User: The target is UPF0212 protein ENP88_05795 from Archaeoglobi.

Target sequence: MPDYIVAVQVGWIVKKVKSVEDAIRIAIAEAGKKLSPDLSFVRINVGTLDCPKCGSTFKSAFLVSKTALVGLVLEMKVFNAQSKEHAERIAKREIGKRMPNIAIEVLDVKEI

Starting nanobody, numbered sequentially along its chain: EVQLVESGGGLVQAGGSLRLSCVASGIDFLSFDLAWYRQPPGNERDWVATIYYRRKYYADSVKGRFTVSRDNAKNTLYLQMNSLEPEDTATYYCWDRNNDIWGQGTLVTVSS

The predicted pose of the binder on its target:
Amino acid sequence: MPDYIVAVQVGWIVKKVKSVEDAIRIAIAEAGKKLSPDLSFVRINVGTLDCPKCGSTFKSAFLVSKTALVGLVLEMKVFNAQSKEHAERIAKREIGKRMPNIAIEVLDVKEI
Amino acid sequence: EVQLVESGGGLVQAGGSLRLSCVASGIDFLSFDLAWYRQPPGNERDWVATIYYRRKYYADSVKGRFTVSRDNAKNTLYLQMNSLEPEDTATYYCWDRNNDIWGQGTLVTVSS
């Protein structure tokens, strides 16, 4: 059975922060704590948003009144899955256990 | 050491088609954020297309004529170029945006 990388996006709220840069750092650290120790192998990145007209990119992080919303992308290796769909279900379930009440969107699945 | 190698460029008559390939070597091509750019002779580099996870974006000048895709098993990014015009003449580059790595380019010449 093949192995997969599943990429999911979660929206992370960071309160009492004064800059986007700090919000990103805090979001990554807090998400890492939620995944530790069982899912510490999951890569955590800040997502990007592409301009569909010009190809410019910017980080998926927005600050309003000391509260930020950070789009994090979690990349999880799933070994010996039956299919892409099975790998997606495993990733959503395992991440969801550690991040209750946070919506999880599958961005992609890649066989490896 | 990660390297990207473009190929498939050449001389083609207007109205023709070409498929460009960008193959990663050295390590696994695991990036989910890949783009094609082109540089016409003596001009600035212009964005052509992006593949960001499952999402695909195209510059207005190529929409409907160009298609970006990837084959994860072969670590290859593709650009299918149809209905080529002389204005498409350029050196085409692939870009792994996660790792900020560019290929060396492949020249496409479209003659009248």
């Amino acid at each position: 059975m093949p192995d997969y990388i599943v990429a999911v996006q979660v929206g992370w709220i960071v309160k009492k922060v004064k800059s986007v840069e700090d919000a990103i750092r805090i979001a990554i650290a807090e998400a890492g704590k939620k995944l530790s120790p069982d899912l510490s192998f999951v890569r955590i990145n800040v997502g990007t948003l592409d301009c569909p007209k010009c190809g410019s990119t910017f980080k998926s992080a927005f600050l309003v009144s000391k509260t930020a919303l950070v789009g994090l992308v979690l990349e999880m290796k799933v070994f010996n899955a039956q299919s892409k769909e099975h790998a997606e279900r495993i990733a959503k379930r395992e991440i969801g256990k550690r991040m209750p009440n946070i919506a999880i969107e599958v961005l992609d699945v890649k066989e490896i | 050491e990660v390297q990207l190698v473009e190929s498939g460029g050449g001389l083609v008559q207007a109205g023709g088609s070409l498929r460009l390939s960008c193959v990663a070597s050295g390590i696994d091509f695991l990036s989910f954020d890949l783009a094609w750019y082109r540089q016409p002779p003596g001009n600035e580099r212009d964005w052509v297309a992006t593949i960001y996870y499952r999402r695909k974006y195209y510059a207005d000048s190529v929409k409907g004529r160009f298609t970006v895709s990837r084959d994860n098993a072969k670590n290859t990014l593709y650009l299918q170029m149809n209905s080529l015009e002389p204005e498409d003449t350029a050196t085409y580059y692939c870009w792994d945006r996660n790792n900020d790595i560019w290929g060396q380019g492949t020249l496409v010449t479209v003659s009248s």

All structures and binding outcomes here are computed predictions, not measurements.

What does T50N+Y57I do to the binder?

Expert: The predicted effect is positive, and this candidate becomes the working design. Binder T50 only grazes target D50, whereas N50 hydrogen-bonds to it and to the target's G55 backbone. Also in CDR2, I57 keeps the tyrosine's packing against target D50 but not P52. Binder R55 gains a salt bridge to target D50 and a hydrogen bond to the T48 backbone, while CDR1 loses some contact. Neither edit can be credited alone.

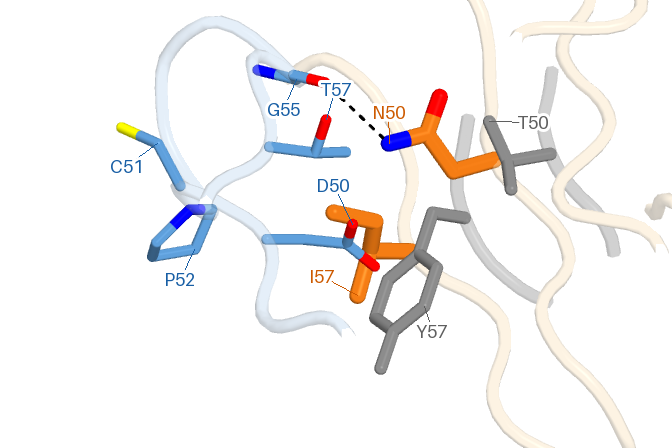
T50N+Y57I near target D50, C51, P52, G55 and T57, with old side chains gray, new ones orange and target residues blue. Each close-up shows one of several predicted models, with close polar atoms joined by dashes; some don't hold up in repeat predictions, and the text doesn't count them.

User: What about N50D?

Expert: It is expected to reduce affinity sharply. No reliable pose emerges, but aspartate lacks the amide's hydrogen-bond donor and would probably repel target D50.

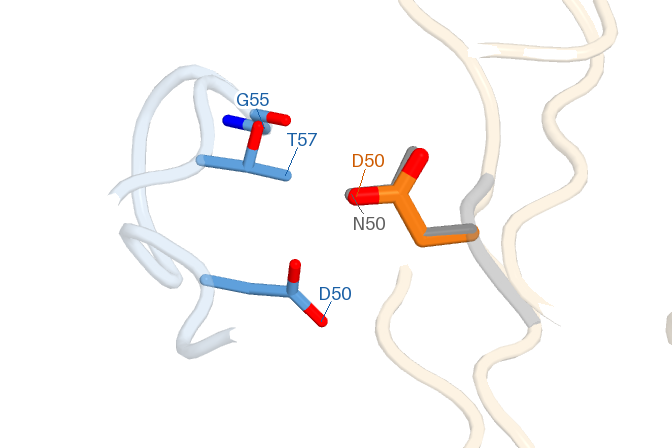
N50D laid onto the earlier pose, with target D50, G55 and T57.

User: How does D33G+R97T fare?

Expert: The predicted effect is strongly negative. In the working design, binder D33 lies near the like charge of target D50, while R97 in CDR3 bonds to the target's G55 backbone and rests against T57. The candidate cannot be placed with confidence, so the cause is unresolved.

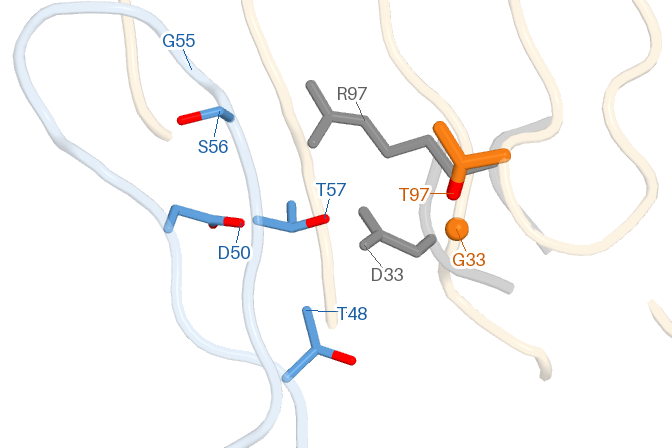
D33G+R97T laid onto the earlier pose, with target T48, D50, G55, S56 and T57.

User: And N50Q?

Expert: This edit is expected to reduce affinity. Glutamine loses the bonds to target D50 and G55 and finds no stable partner. The pose shifts, adding CDR1 contacts but costing some at binder R55, I57 and R70. The amide is retained, so the extra length is the likely problem.

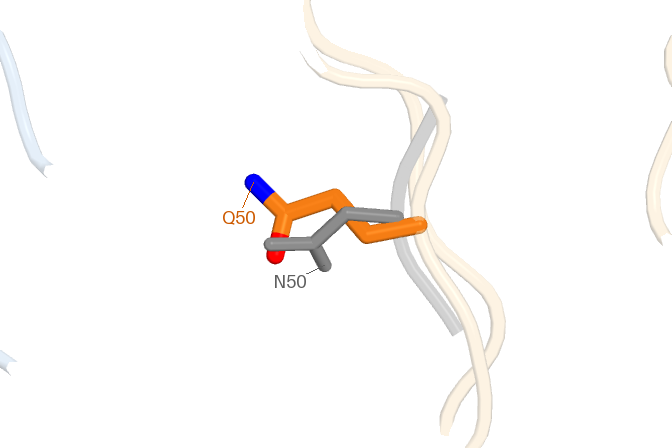
N50Q, with the old binder laid onto the new pose and no target residue near enough to draw.

User: What happens with Y52R?

Expert: The predicted effect is negative. Like the CDR2 tyrosine, arginine packs against target T48 and bonds to its backbone. It adds another hydrogen bond to T48 and a salt bridge to target D50, while binder R97 loses its packing on target T57. These contacts do not readily explain the decline.

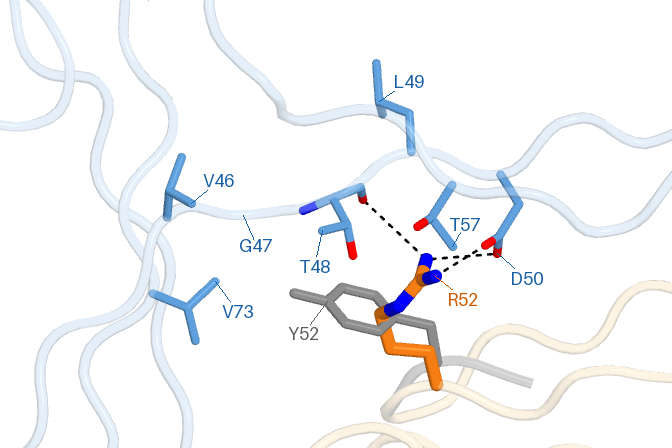
Y52R with target V46, G47, T48, L49, D50, T57 and V73.

User: What does L30H do?

Expert: Predicted affinity is essentially unchanged, so the working design stays. Histidine at this CDR1 position leans on target I5 as leucine does.

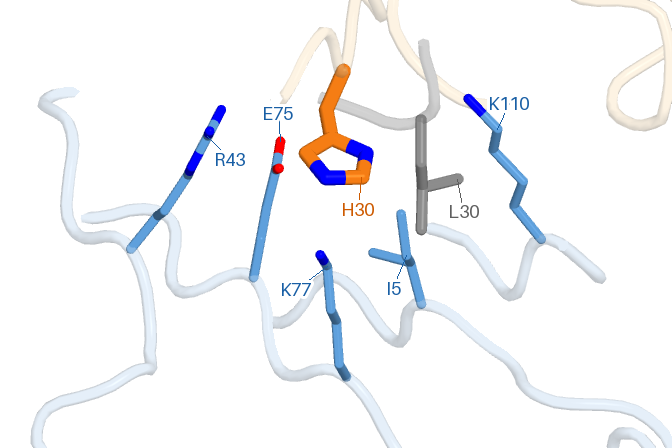
L30H near target I5, R43, E75, K77 and K110, with the old binder laid onto the new pose.

User: And L30Q?

Expert: The predicted effect is again neutral, and the edit is not kept. Glutamine leaves target I5 and only brushes R43, and binder R70 loses a salt bridge to target D108. This suggests that leucine's contact with I5 contributes little.

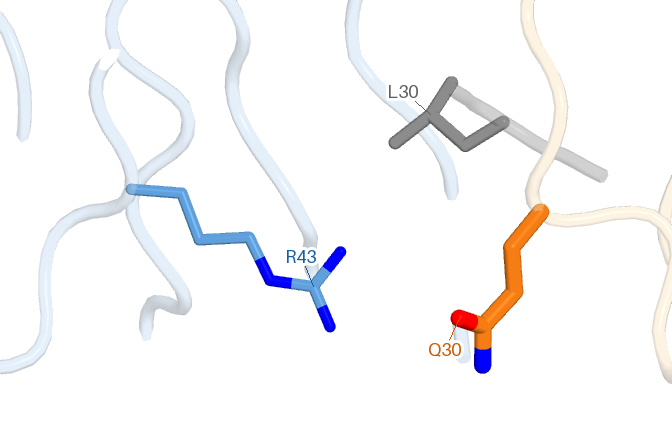
L30Q near target R43, with the old binder laid onto the new pose.

User: How about L30F+R55T?

Expert: The pair is expected to reduce affinity greatly, and it yields no dependable pose. Binder L30 sits against target I5, while R55 bonds to the target's T48 backbone and pairs with D50. A short, neutral threonine cannot replace that salt bridge, a plausible cause, although the phenylalanine's part is not isolated.

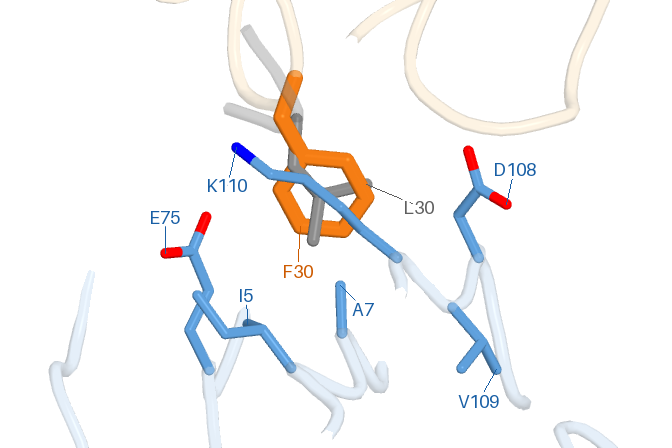
The L30F edit with target I5, A7, E75, D108, V109 and K110.

User: What does Y52L give?

Expert: A strongly negative predicted effect, with no trustworthy pose. Leucine has neither the flat ring nor the hydroxyl, so it probably cannot reproduce tyrosine's packing and hydrogen bonding at target T48.

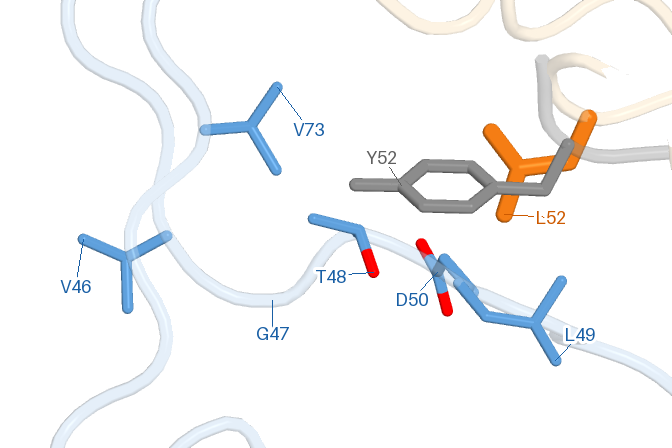
Y52L with target V46, G47, T48, L49, D50 and V73.

User: And Y52S?

Expert: Serine is expected to reduce affinity. It gives up both interactions with target T48 and scarcely reaches D50, and new packing of binder F32 against target I5 and A7 does not compensate. Taken with arginine and leucine, this suggests the site suits tyrosine's combination of shape and polarity.

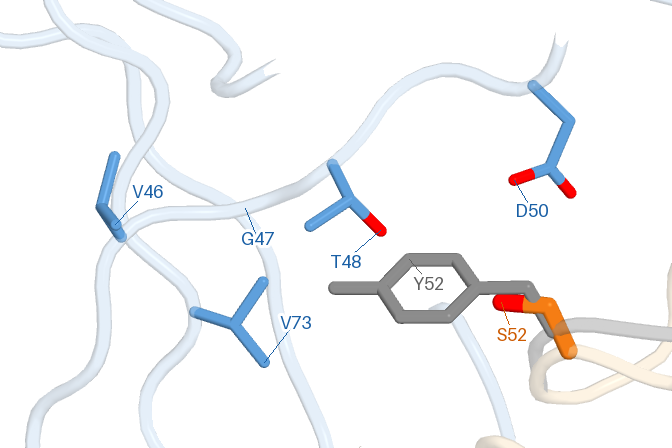
Y52S with target V46, G47, T48, D50 and V73.

User: What about N50L?

Expert: The predicted effect is negative and large. The pose is too uncertain to read, but leucine's side chain cannot hydrogen-bond to target D50 or G55. Similar size is apparently not enough without the amide.

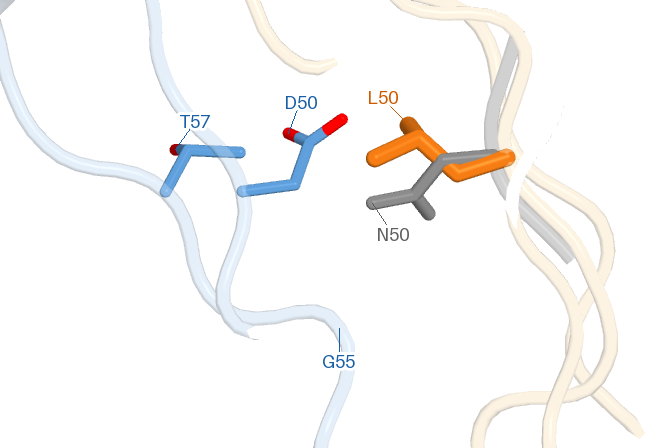
N50L laid onto the earlier pose, with target D50, G55 and T57.

User: How does L30Y fare?

Expert: It is expected to enhance affinity, and it joins T50N+Y57I in the working design. Where leucine touches target I5, tyrosine lies against D108 and K110 and hydrogen-bonds to D108. Binder D28 gains a salt bridge to target K110, and binder D33 and Y53 gain packing on target T48 and E75 respectively, though binder R70 loses its bridge to D108. A ring with a polar tip seems well suited to this charged strand.

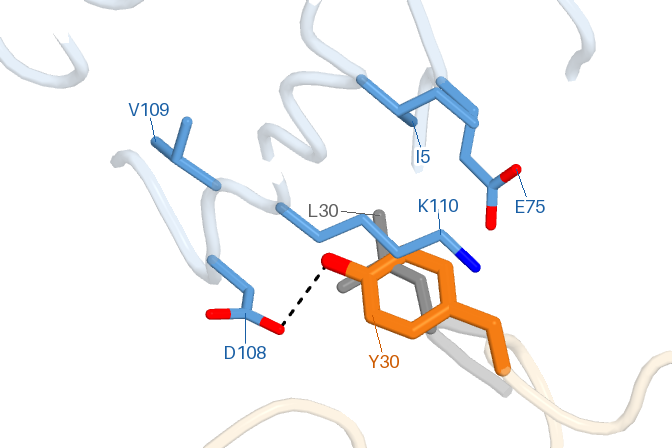
L30Y with target I5, E75, D108, V109 and K110.

User: What does S31E do?

Expert: Its predicted effect is negative. Binder S31 just reaches target E75, while glutamate holds no lasting contact. Binder Y30 trades target D108 for I5, and D28 loses its salt bridge to target K110, though F29 gains a backbone bond there. Disturbing the neighbors may be the cost.

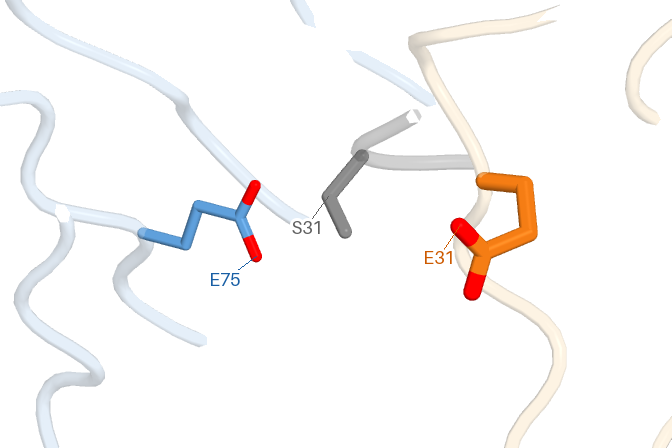
S31E with target E75.

User: And D33R?

Expert: This candidate is expected to reduce affinity. It removes a like charge near target D50, but arginine forms no salt bridge and only skims target T48, where aspartate packs. Binder Y30 again moves from target D108 to I5, and binder D28 loses its bridge, which may outweigh any electrostatic relief.

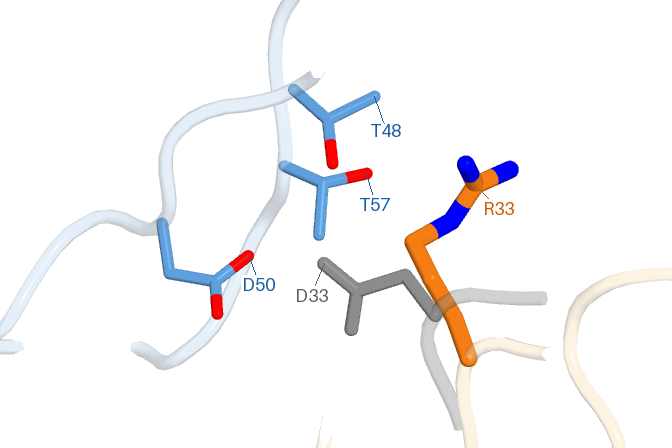
D33R with target T48, D50 and T57.

User: What about S31H+Y52H?

Expert: The predicted effect is strongly negative, and no convincing pose is found. Binder S31 has little contact with target E75 to lose, whereas Y52 packs and bonds at target T48. Losing the tyrosine is a reasonable suspect given the single edits there, but S31H may contribute.

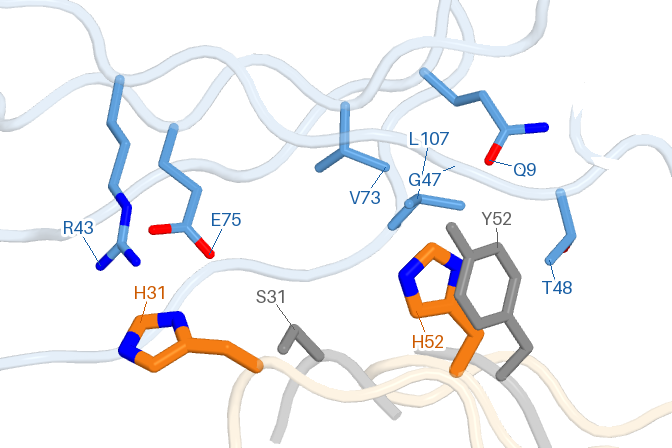
S31H+Y52H with target Q9, R43, G47, T48, V73, E75 and L107.

User: What happens with R97S?

Expert: The predicted effect is positive, so S97 enters the working design. Serine keeps the packing against target T57 but drops the bond to the G55 backbone, and binder D28 loses its bridge to target K110. The contacts do not explain the gain, although a short side chain might be easier to accommodate.

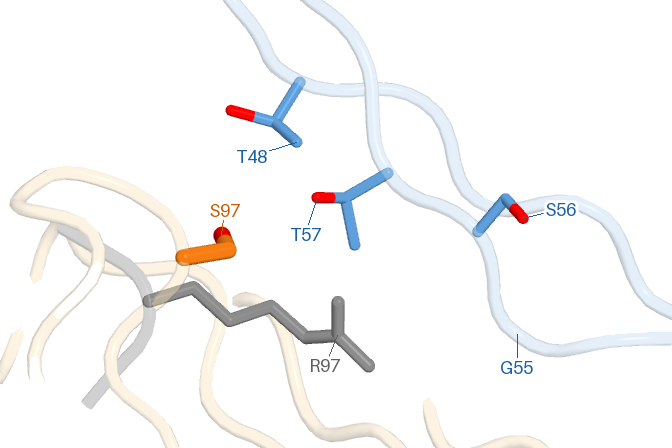
R97S with target T48, G55, S56 and T57.

User: And Y30L?

Expert: Restoring leucine is expected to reduce affinity markedly. Tyrosine's packing on target E75, D108 and K110 and its bond to D108 give way to a backbone bond to K110. The binder repositions, gaining contacts through S31 and F32 while D33 leaves target T48 and W47 leaves target P52. Y30 may therefore help set the whole orientation.

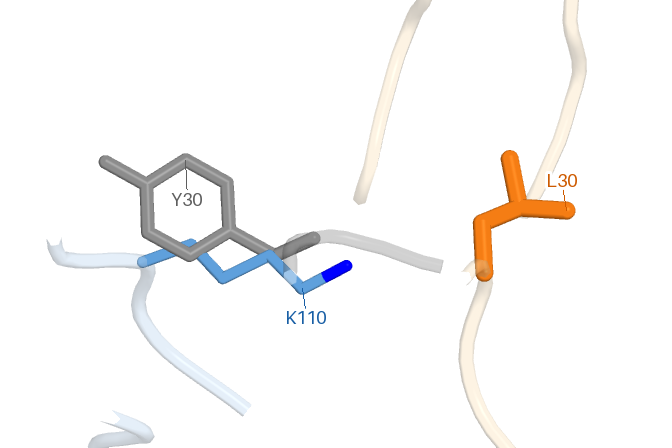
Y30L near target K110, with the old binder laid onto the new pose.

User: How about S31E+D33S?

Expert: Predicted affinity stays about level, and the pair is not adopted. Binder E31 forms a salt bridge with target R43 but sits near the like charge of E75. S33 keeps the packing on target T48 without aspartate's charge. Binder N98 gains a bond to T48, while R55 loses its bond to that residue's backbone and N50 its packing on target D50. Gains and losses appear to cancel.

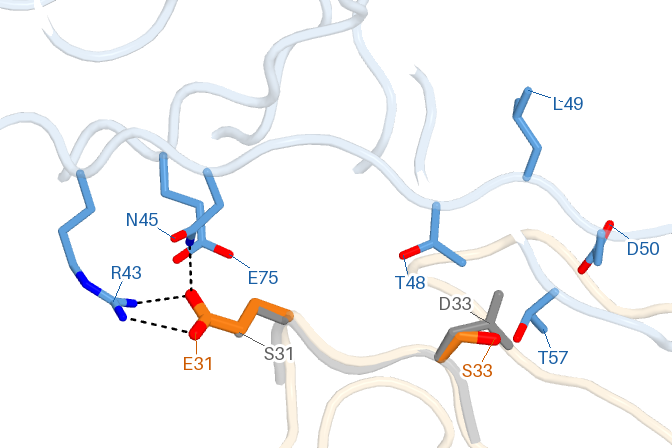
S31E+D33S with target R43, N45, T48, L49, D50, T57 and E75.

User: Which design is best overall, and what does this target want?

Expert: The best carries L30Y+T50N+Y57I+R97S: EVQLVESGGGLVQAGGSLRLSCVASGIDFYSFDLAWYRQPPGNERDWVANIYYRRKIYADSVKGRFTVSRDNAKNTLYLQMNSLEPEDTATYYCWDSNNDIWGQGTLVTVSS

Together these edits are expected to enhance affinity greatly over the start, with moderate confidence in the modelled interface.

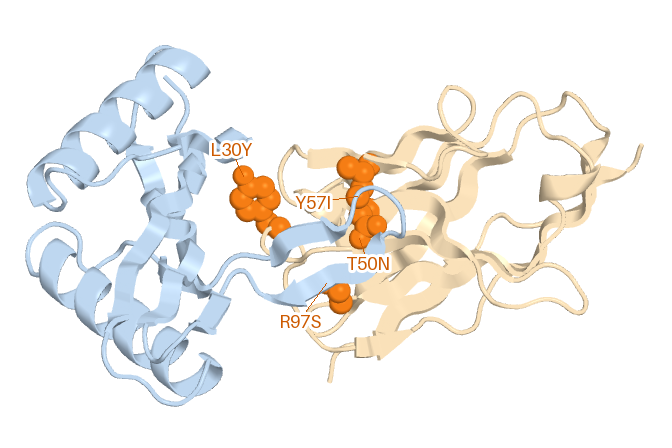
The final complex, with the target pale blue, the binder pale orange and side chains that differ from the start as orange spheres.

The predictions favor a binder that holds two patches. On the target strands bearing E75, D108 and K110, they favor tyrosine at binder position 30, which both packs and hydrogen-bonds. Binder Y53, R54 and N72 also contact this patch, though no edit tests them.

Around target T48 and D50, they favor tyrosine at binder position 52 and a short, neutral amide at 50, even though N50 shows only packing in the final model. Binder R55 supplies a positive partner for target D50 and I57 packs against it, but neither is tested alone. Serine is preferred to arginine at binder position 97, facing target T57, and the unedited framework residues W47 and D60 meet the target loop around K53.

The predictions argue against acidic, longer or hydrophobic replacements for binder N50, against replacing Y52 or returning Y30 to leucine, and against arginine at 33 or glutamate alone at 31. They also caution that an added salt bridge, as with Y52R, need not improve a design.